Designing a minibinder against a Chloroflexota response regulator

This site asks a binder to cover greasy side chains while accommodating the charged and polar groups around them. The target, a response regulator transcription factor from a Chloroflexota bacterium, presents helices and loops in which leucine, valine and isoleucine lie among threonines, histidines, glutamates and arginines. Our starting binder has 72 residues and approaches it with two helices and the loop between them. All structures and outcomes here are computed by a structural model, so they are plausible predictions that no measurement has verified.

Target sequence: MRKARQEEEAVNQGRLEFKDLVIDLNERRVFHDSSEVLLTHTEFDLLAFLASNAGKVLSREKILNHVWGYEYPIETRVIDVHIRNLRRKIEQDPSHPFFILAVPGIGYRFTSAGKLG

Starting binder: QRIEDFLLRILLAQLARAGRDYAEEAADVLGDPDLSDAEKRVVLRELADDFRFLRKIILRRIAKALKKKAAQ

Each step edits the baseline, meaning the best design so far, and is compared with it.

1. E25Q changes Glu25, in the binder's first helix, which rests against target Asn85 and lies near the like charge of Glu43. Predicted affinity after the edit is greatly improved. Gln25 keeps the Asn85 contact, while binder Phe53 loses touch with target Thr40. An amide of nearly the same shape probably helps by removing the repulsion between acids. E25Q enters the baseline.

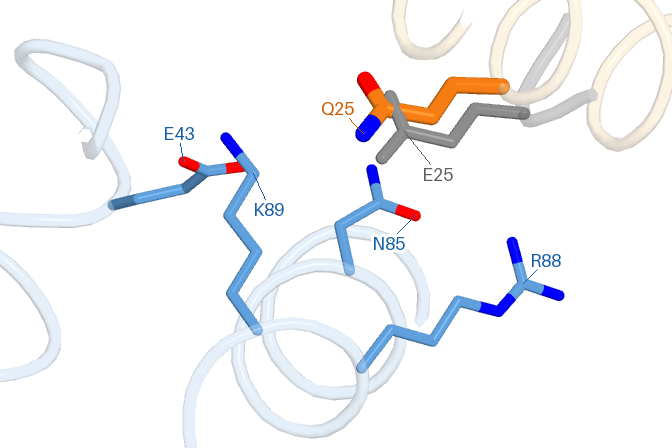
E25Q near target Glu43, Asn85, Arg88 and Lys89, with the old side chain gray, the new one orange and target residues blue. Throughout, dashed lines are the polar contacts of just the one model drawn; a bond that most other predictions lack is treated as absent in the text.

2. R61H replaces Arg61, in the binder's second helix, which forms a salt bridge with target Glu36 and sits near the positive Arg29. The edit leaves the modelled hold on the target much looser. The variant has no reliable placement, so its contacts cannot be read. Histidine may lack the reach and charge that suit this spot. Arg61 stays.

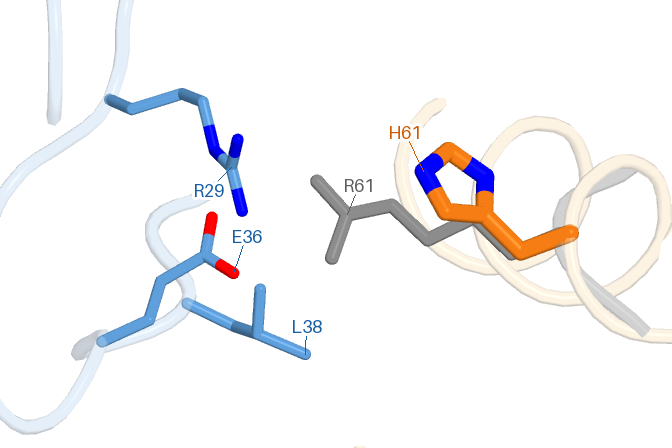
R61H overlaid on the baseline pose, with target Arg29, Glu36 and Leu38.

3. Q25H puts a ring in place of binder Gln25, which leans on target Asn85. The variant is predicted to lose a great deal of affinity. The model cannot dock it with any certainty. Neutrality alone seems insufficient here, perhaps because a rigid ring fits less well than a flexible amide. Gln25 stays.

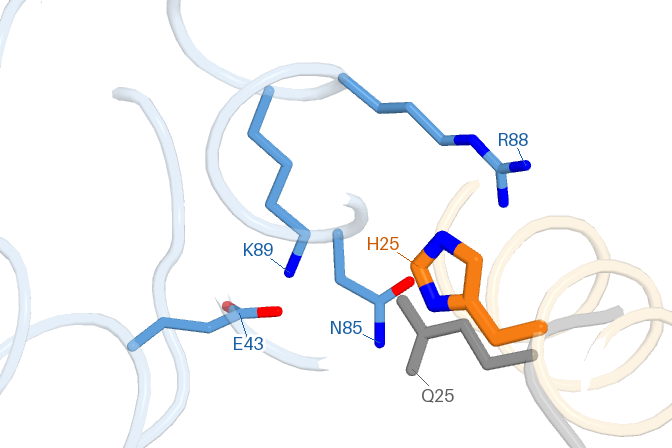
Q25H with target Glu43, Asn85, Arg88 and Lys89.

4. F53H alters Phe53, in the binder's second helix, which lies against target His41. Judged against the baseline, the variant's predicted hold is much firmer. His53 touches the same histidine, so the contacts do not explain the gain, though a smaller, more polar ring may suit this neighbor. The baseline is now E25Q/F53H.

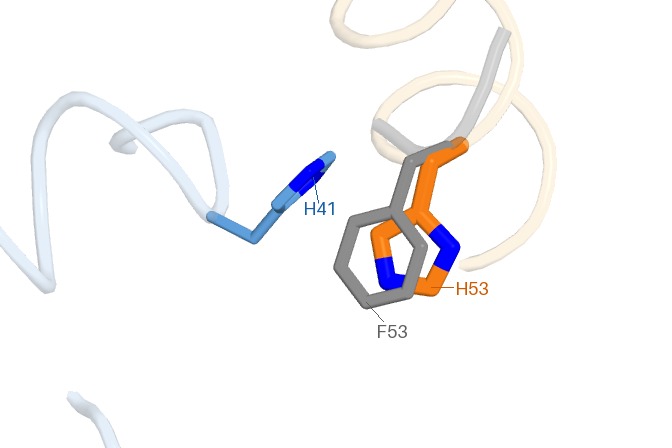
F53H beside target His41.

5. V42F enlarges Val42, a residue of the binder's second helix that touches target Ile74. The variant is expected to bind about as strongly as the baseline. Phe42 meets target Tyr72 and Val78 instead. Binder Glu46 comes to rest against target Trp68 and His82 but loses its hydrogen bond to Tyr72, so gains and losses may cancel. Val42 is retained.

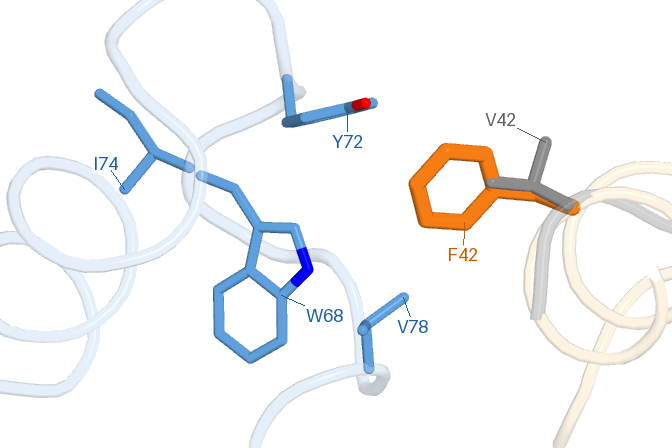
V42F among target Trp68, Tyr72, Ile74 and Val78.

6. L54Q makes a polar residue of Leu54, in the binder's second helix, which contacts target Leu39. Computed affinity is essentially unchanged. Gln54 lies against target Leu38 and Thr40 and hydrogen-bonds to the Leu39 backbone. Elsewhere, binder Glu46 settles against target Tyr72, binder Glu39 nears the negative Glu75, and binder Arg61 leaves both Glu36 and Arg29. The new hydrogen bond may offset what is lost. Leu54 remains.

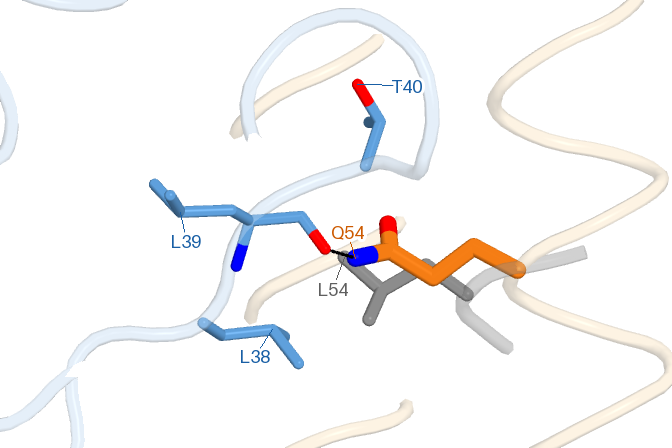
L54Q along target Leu38, Leu39 and Thr40.

7. Q25Y replaces binder Gln25, which in the present baseline hydrogen-bonds to target Glu43 as well as touching Asn85. The edit leaves the predicted hold far looser. Tyr25 still meets Asn85, but the hydrogen bond is gone, and that loss or the ring's bulk is the likely cost. New contacts from binder Glu46 and Phe51 to target Trp68 and Thr40, respectively, do not compensate. We keep Gln25.

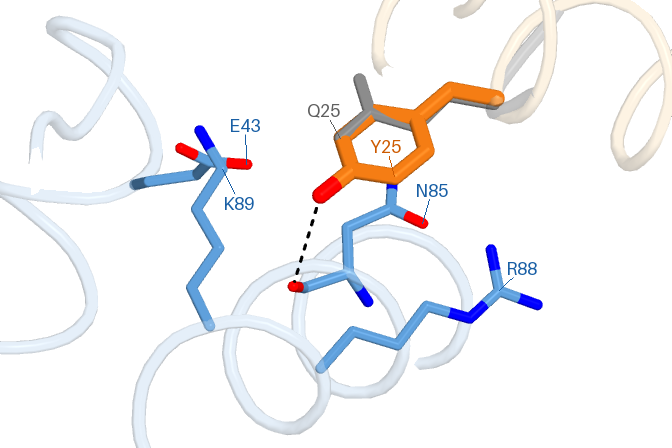
Q25Y with target Glu43, Asn85, Arg88 and Lys89.

8. R61Y exchanges binder Arg61, paired with target Glu36 and close to Arg29, for an aromatic residue. In the model the variant loses much of its affinity. Its position on the target is uncertain. Like histidine, tyrosine lacks arginine's flexibility and dependable charge. Yet the salt bridge disappears in step 6 with no net penalty, so it may not be the whole explanation. Arg61 stays.

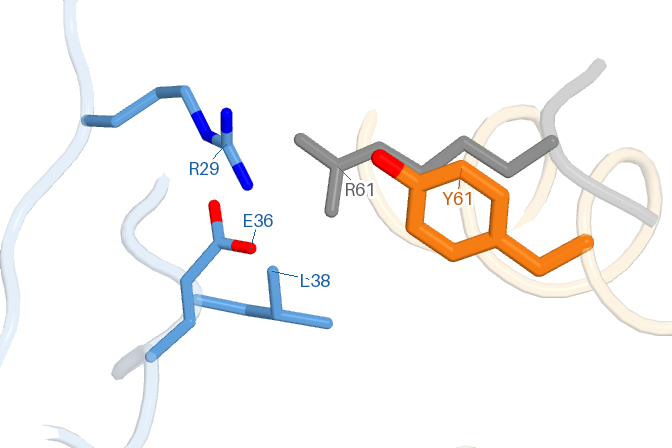
R61Y near target Arg29, Glu36 and Leu38.

9. E39D shortens Glu39, in the binder's second helix, which forms a salt bridge with target Arg77 and lies across Ile74, Glu75 and Val78. Against the baseline, the modelled hold is neither appreciably firmer nor looser. Asp39 gives up those interactions and sits near the like charge of Glu75, while binder Val43 gains target Val81. The contacts do not readily explain why this costs so little. Glu39 is retained.

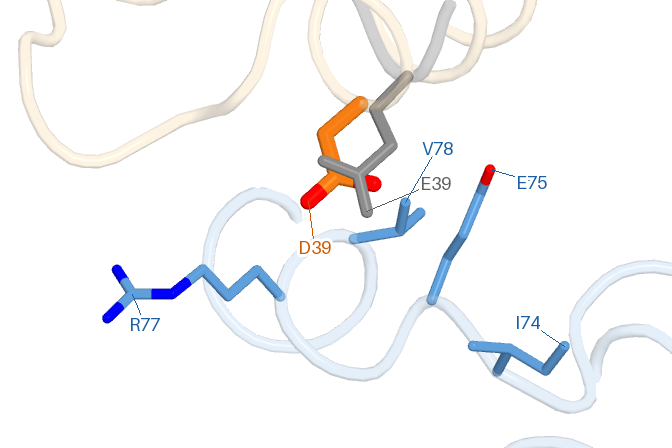
E39D with target Ile74, Glu75, Arg77 and Val78.

10. V43E puts a charge at Val43, in the binder's second helix, which sits against target Val78. The variant is predicted to bind far less strongly than the baseline. No trustworthy arrangement of the complex emerges. A carboxylate pressed against a hydrophobic surface would probably shed water without finding a partner. Val43 remains.

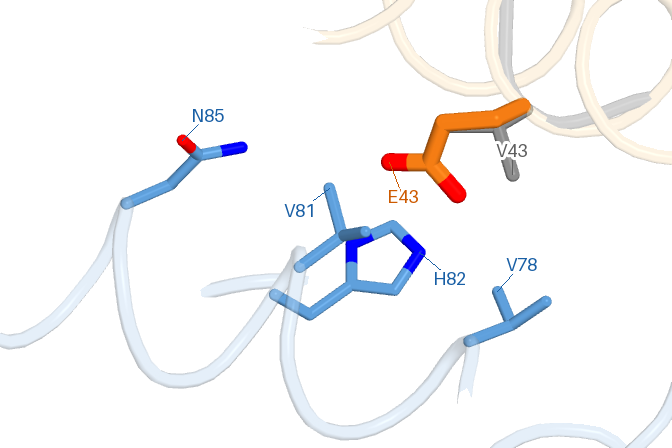
V43E overlaid on the baseline pose, with target Val78, Val81, His82 and Asn85.

11. Q25R substitutes a long cation for binder Gln25, the partner of target Glu43 and Asn85. Predicted affinity is sharply reduced. Arg25 touches Asn85 but makes no pair with Glu43, lying instead against the positive target Arg88. Binder Asp21 also draws close to Glu43. Repulsion at both places, together with the lost hydrogen bond, plausibly accounts for the drop. Gln25 stays.

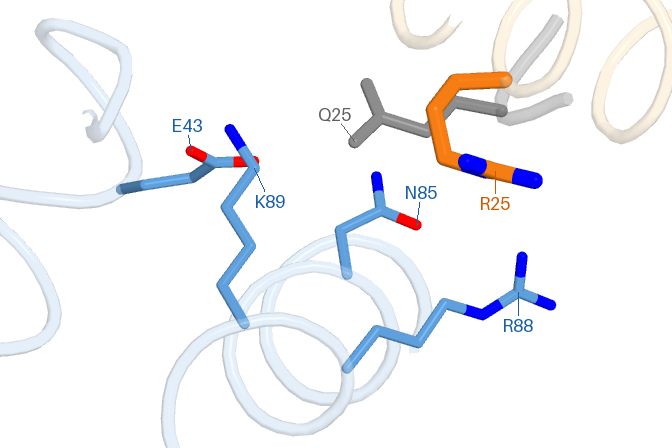
Q25R with target Glu43, Asn85, Arg88 and Lys89.

12. L35R changes Leu35, in the binder's loop, which covers target Val81. The edit leaves the computed hold much looser. The model finds no convincing way to seat this variant. Arginine would trade a hydrophobic contact for a positive charge near target Arg77, a likely mismatch. We keep Leu35.

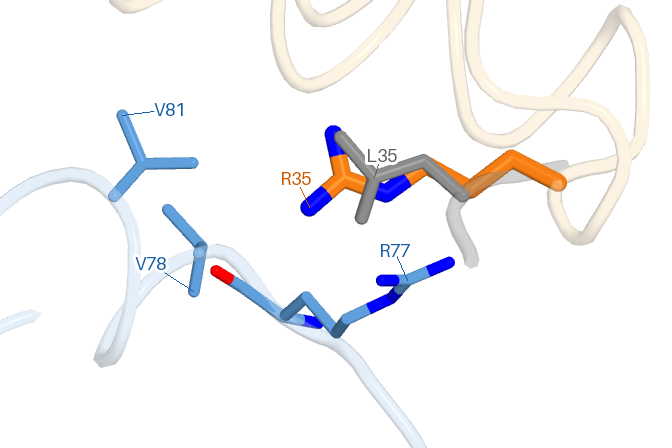
L35R near target Arg77, Val78 and Val81.

13. D50H replaces Asp50, in the binder's second helix, which nestles against target Thr40 and hydrogen-bonds to both Thr40 and Thr42. The variant is expected to lose affinity heavily. Its binding mode is unresolved. A compact carboxylate can accept hydrogen bonds from neighboring threonines in a geometry that an imidazole probably cannot reproduce. Asp50 stays.

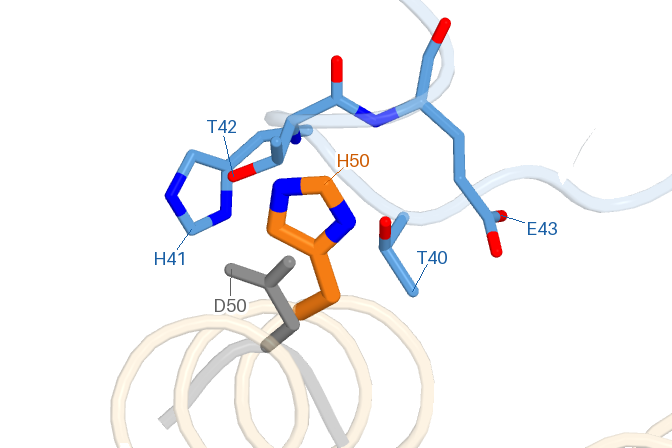
D50H overlaid on the baseline pose, with target Thr40, His41, Thr42 and Glu43.

14. V29I adds a carbon to Val29, in the binder's first helix, which only grazes target Val81. Judged against the baseline, the predicted hold is looser. Ile29 makes fuller contact with Val81, and binder Asp28 gains a salt bridge to target Arg84. Both look favorable, so the contacts leave the decline unexplained. Val29 is retained.

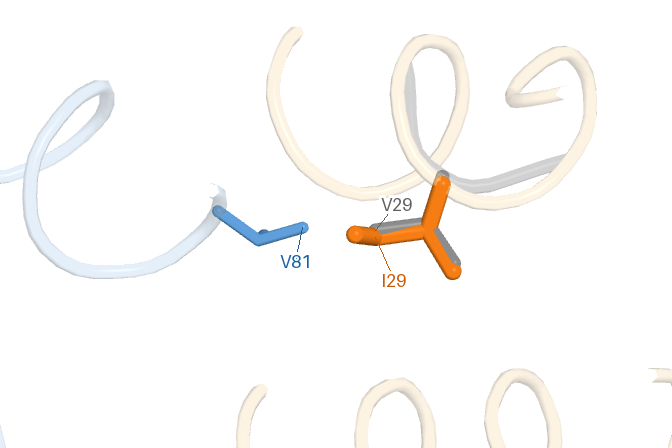
V29I beside target Val81.

15. D21H alters Asp21, in the binder's first helix, which has only marginal contact with target Lys89. The variant is modelled as binding less strongly than the baseline. His21 rests against Lys89, and binder Glu39 approaches the negative target Glu75. Step 19 aside, charge is an uncertain guide at so faint a contact, and the ring may simply sit awkwardly beside the lysine. Asp21 remains.

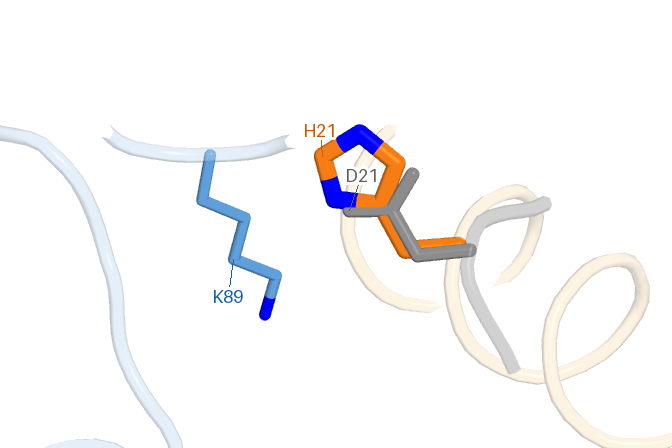
D21H beside target Lys89.

16. V43Y places a large ring at binder Val43, the neighbor of target Val78. Computed affinity is greatly reduced. The variant cannot be placed dependably on the target. Taken with V43E, this suggests a snug hydrophobic space that accepts neither charge nor bulk. Val43 stays.

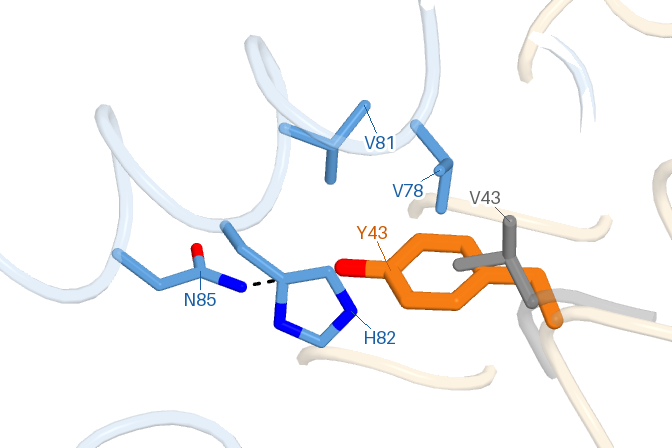
V43Y with target Val78, Val81, His82 and Asn85.

17. D32P changes Asp32, in the binder's loop, which just brushes target Arg84. The edit leaves the predicted hold looser. Pro32 has no persistent contact with the target, binder Leu35 comes away from target Val81, and binder Glu39 nears target Glu75. Proline restricts the backbone and may reshape the loop at the expense of the Leu35 contact. We keep Asp32.

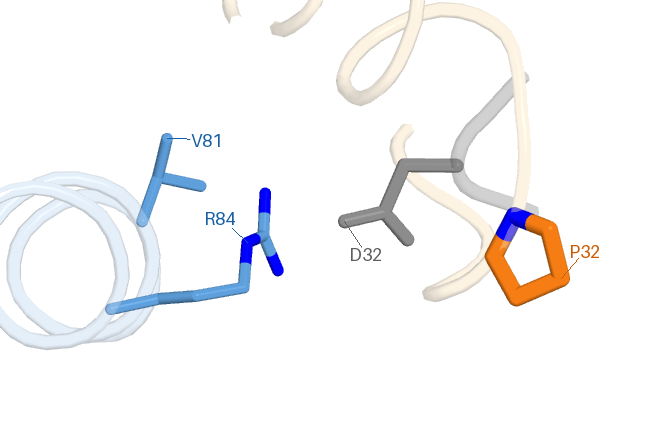
D32P near target Val81 and Arg84.

18. D50Y swaps binder Asp50, the hydrogen-bond partner of target Thr40 and Thr42, for tyrosine. The variant loses a great deal of its predicted affinity. The model settles on no credible complex. As with histidine, a ring is probably too large and wrongly shaped to serve these threonines. Asp50 stays.

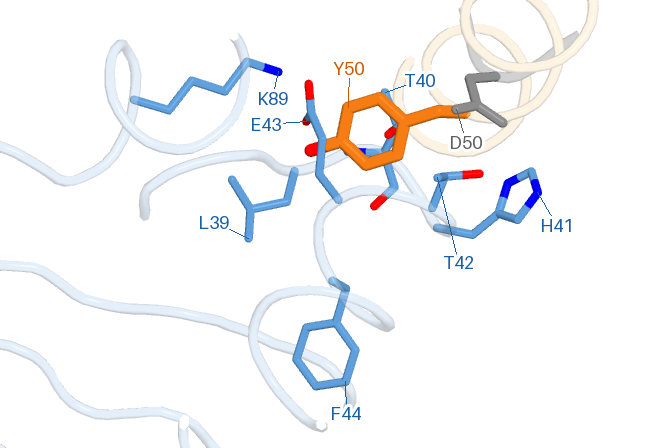
D50Y overlaid on the baseline pose, with the target stretch from Leu39 to Phe44 and Lys89.

19. D21V removes the charge from binder Asp21, at the fringe of target Lys89. Relative to the baseline, the expected hold is about as firm. Val21 likewise only skims Lys89, while binder Glu46 rests against target Trp68 and binder Glu39 nears target Glu75. The acid therefore seems dispensable, and the penalty for His21 more likely reflects its ring than the missing charge. Asp21 is retained.

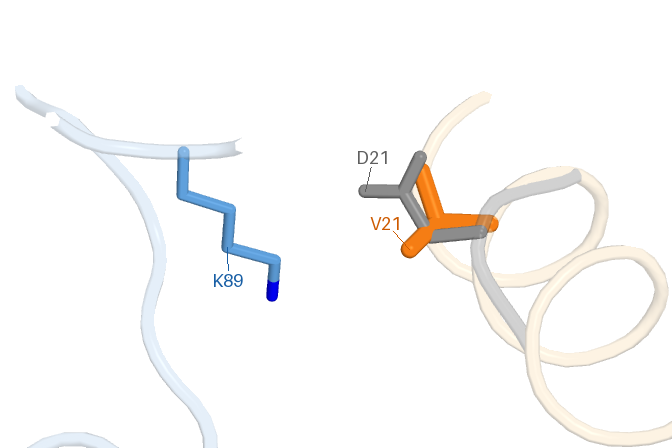
D21V beside target Lys89.

The best design overall is E25Q/F53H, which has a confidently modelled interface and is predicted to bind far better than the starting binder.

Final binder: QRIEDFLLRILLAQLARAGRDYAEQAADVLGDPDLSDAEKRVVLRELADDFRHLRKIILRRIAKALKKKAAQ

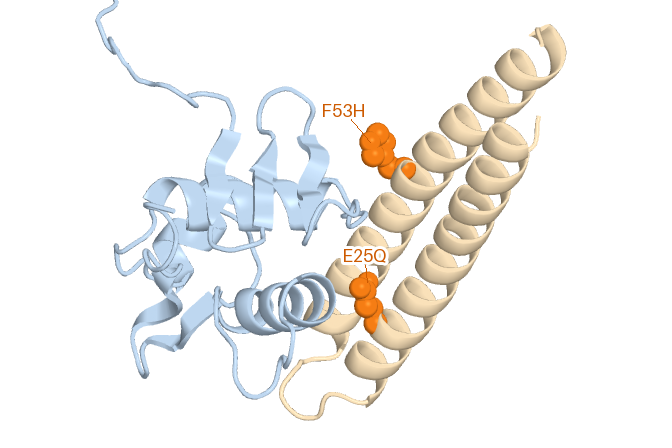
The final complex, with the target pale blue, the binder pale orange and the side chains that differ from the start as orange spheres.

What does this target want? The predictions favor closely fitted side chains at a few binder positions. Position 25 prefers a neutral amide between target Glu43 and Asn85, and position 50 a compact acceptor, aspartate, for target Thr40 and Thr42. Position 53 does better with histidine than phenylalanine against target His41. Binder Leu35 and Val43 supply modest hydrophobic groups for target Val81 and Val78, and position 61 favors arginine, which reaches target Glu36.

Other contacts persist but go untested by direct edits: binder Gln14 and Ile58 against target Leu38, binder Asp28 paired with target Arg88, the backbone of binder Asp34 bonded to target Arg77, and binder Glu46 bonded to target Trp68, Tyr72 and His82. Binder positions 21, 39, 42 and 54 each tolerate a substitution without predicted gain.

The predictions argue against either charge at binder position 25, charges at the hydrophobic positions 35 and 43, rings at 21, 25, 43, 50 and 61, extra bulk at 29 and proline at 32. Added contact alone is a poor guide here, and the model favors side chains that match their target neighbors in size and polarity.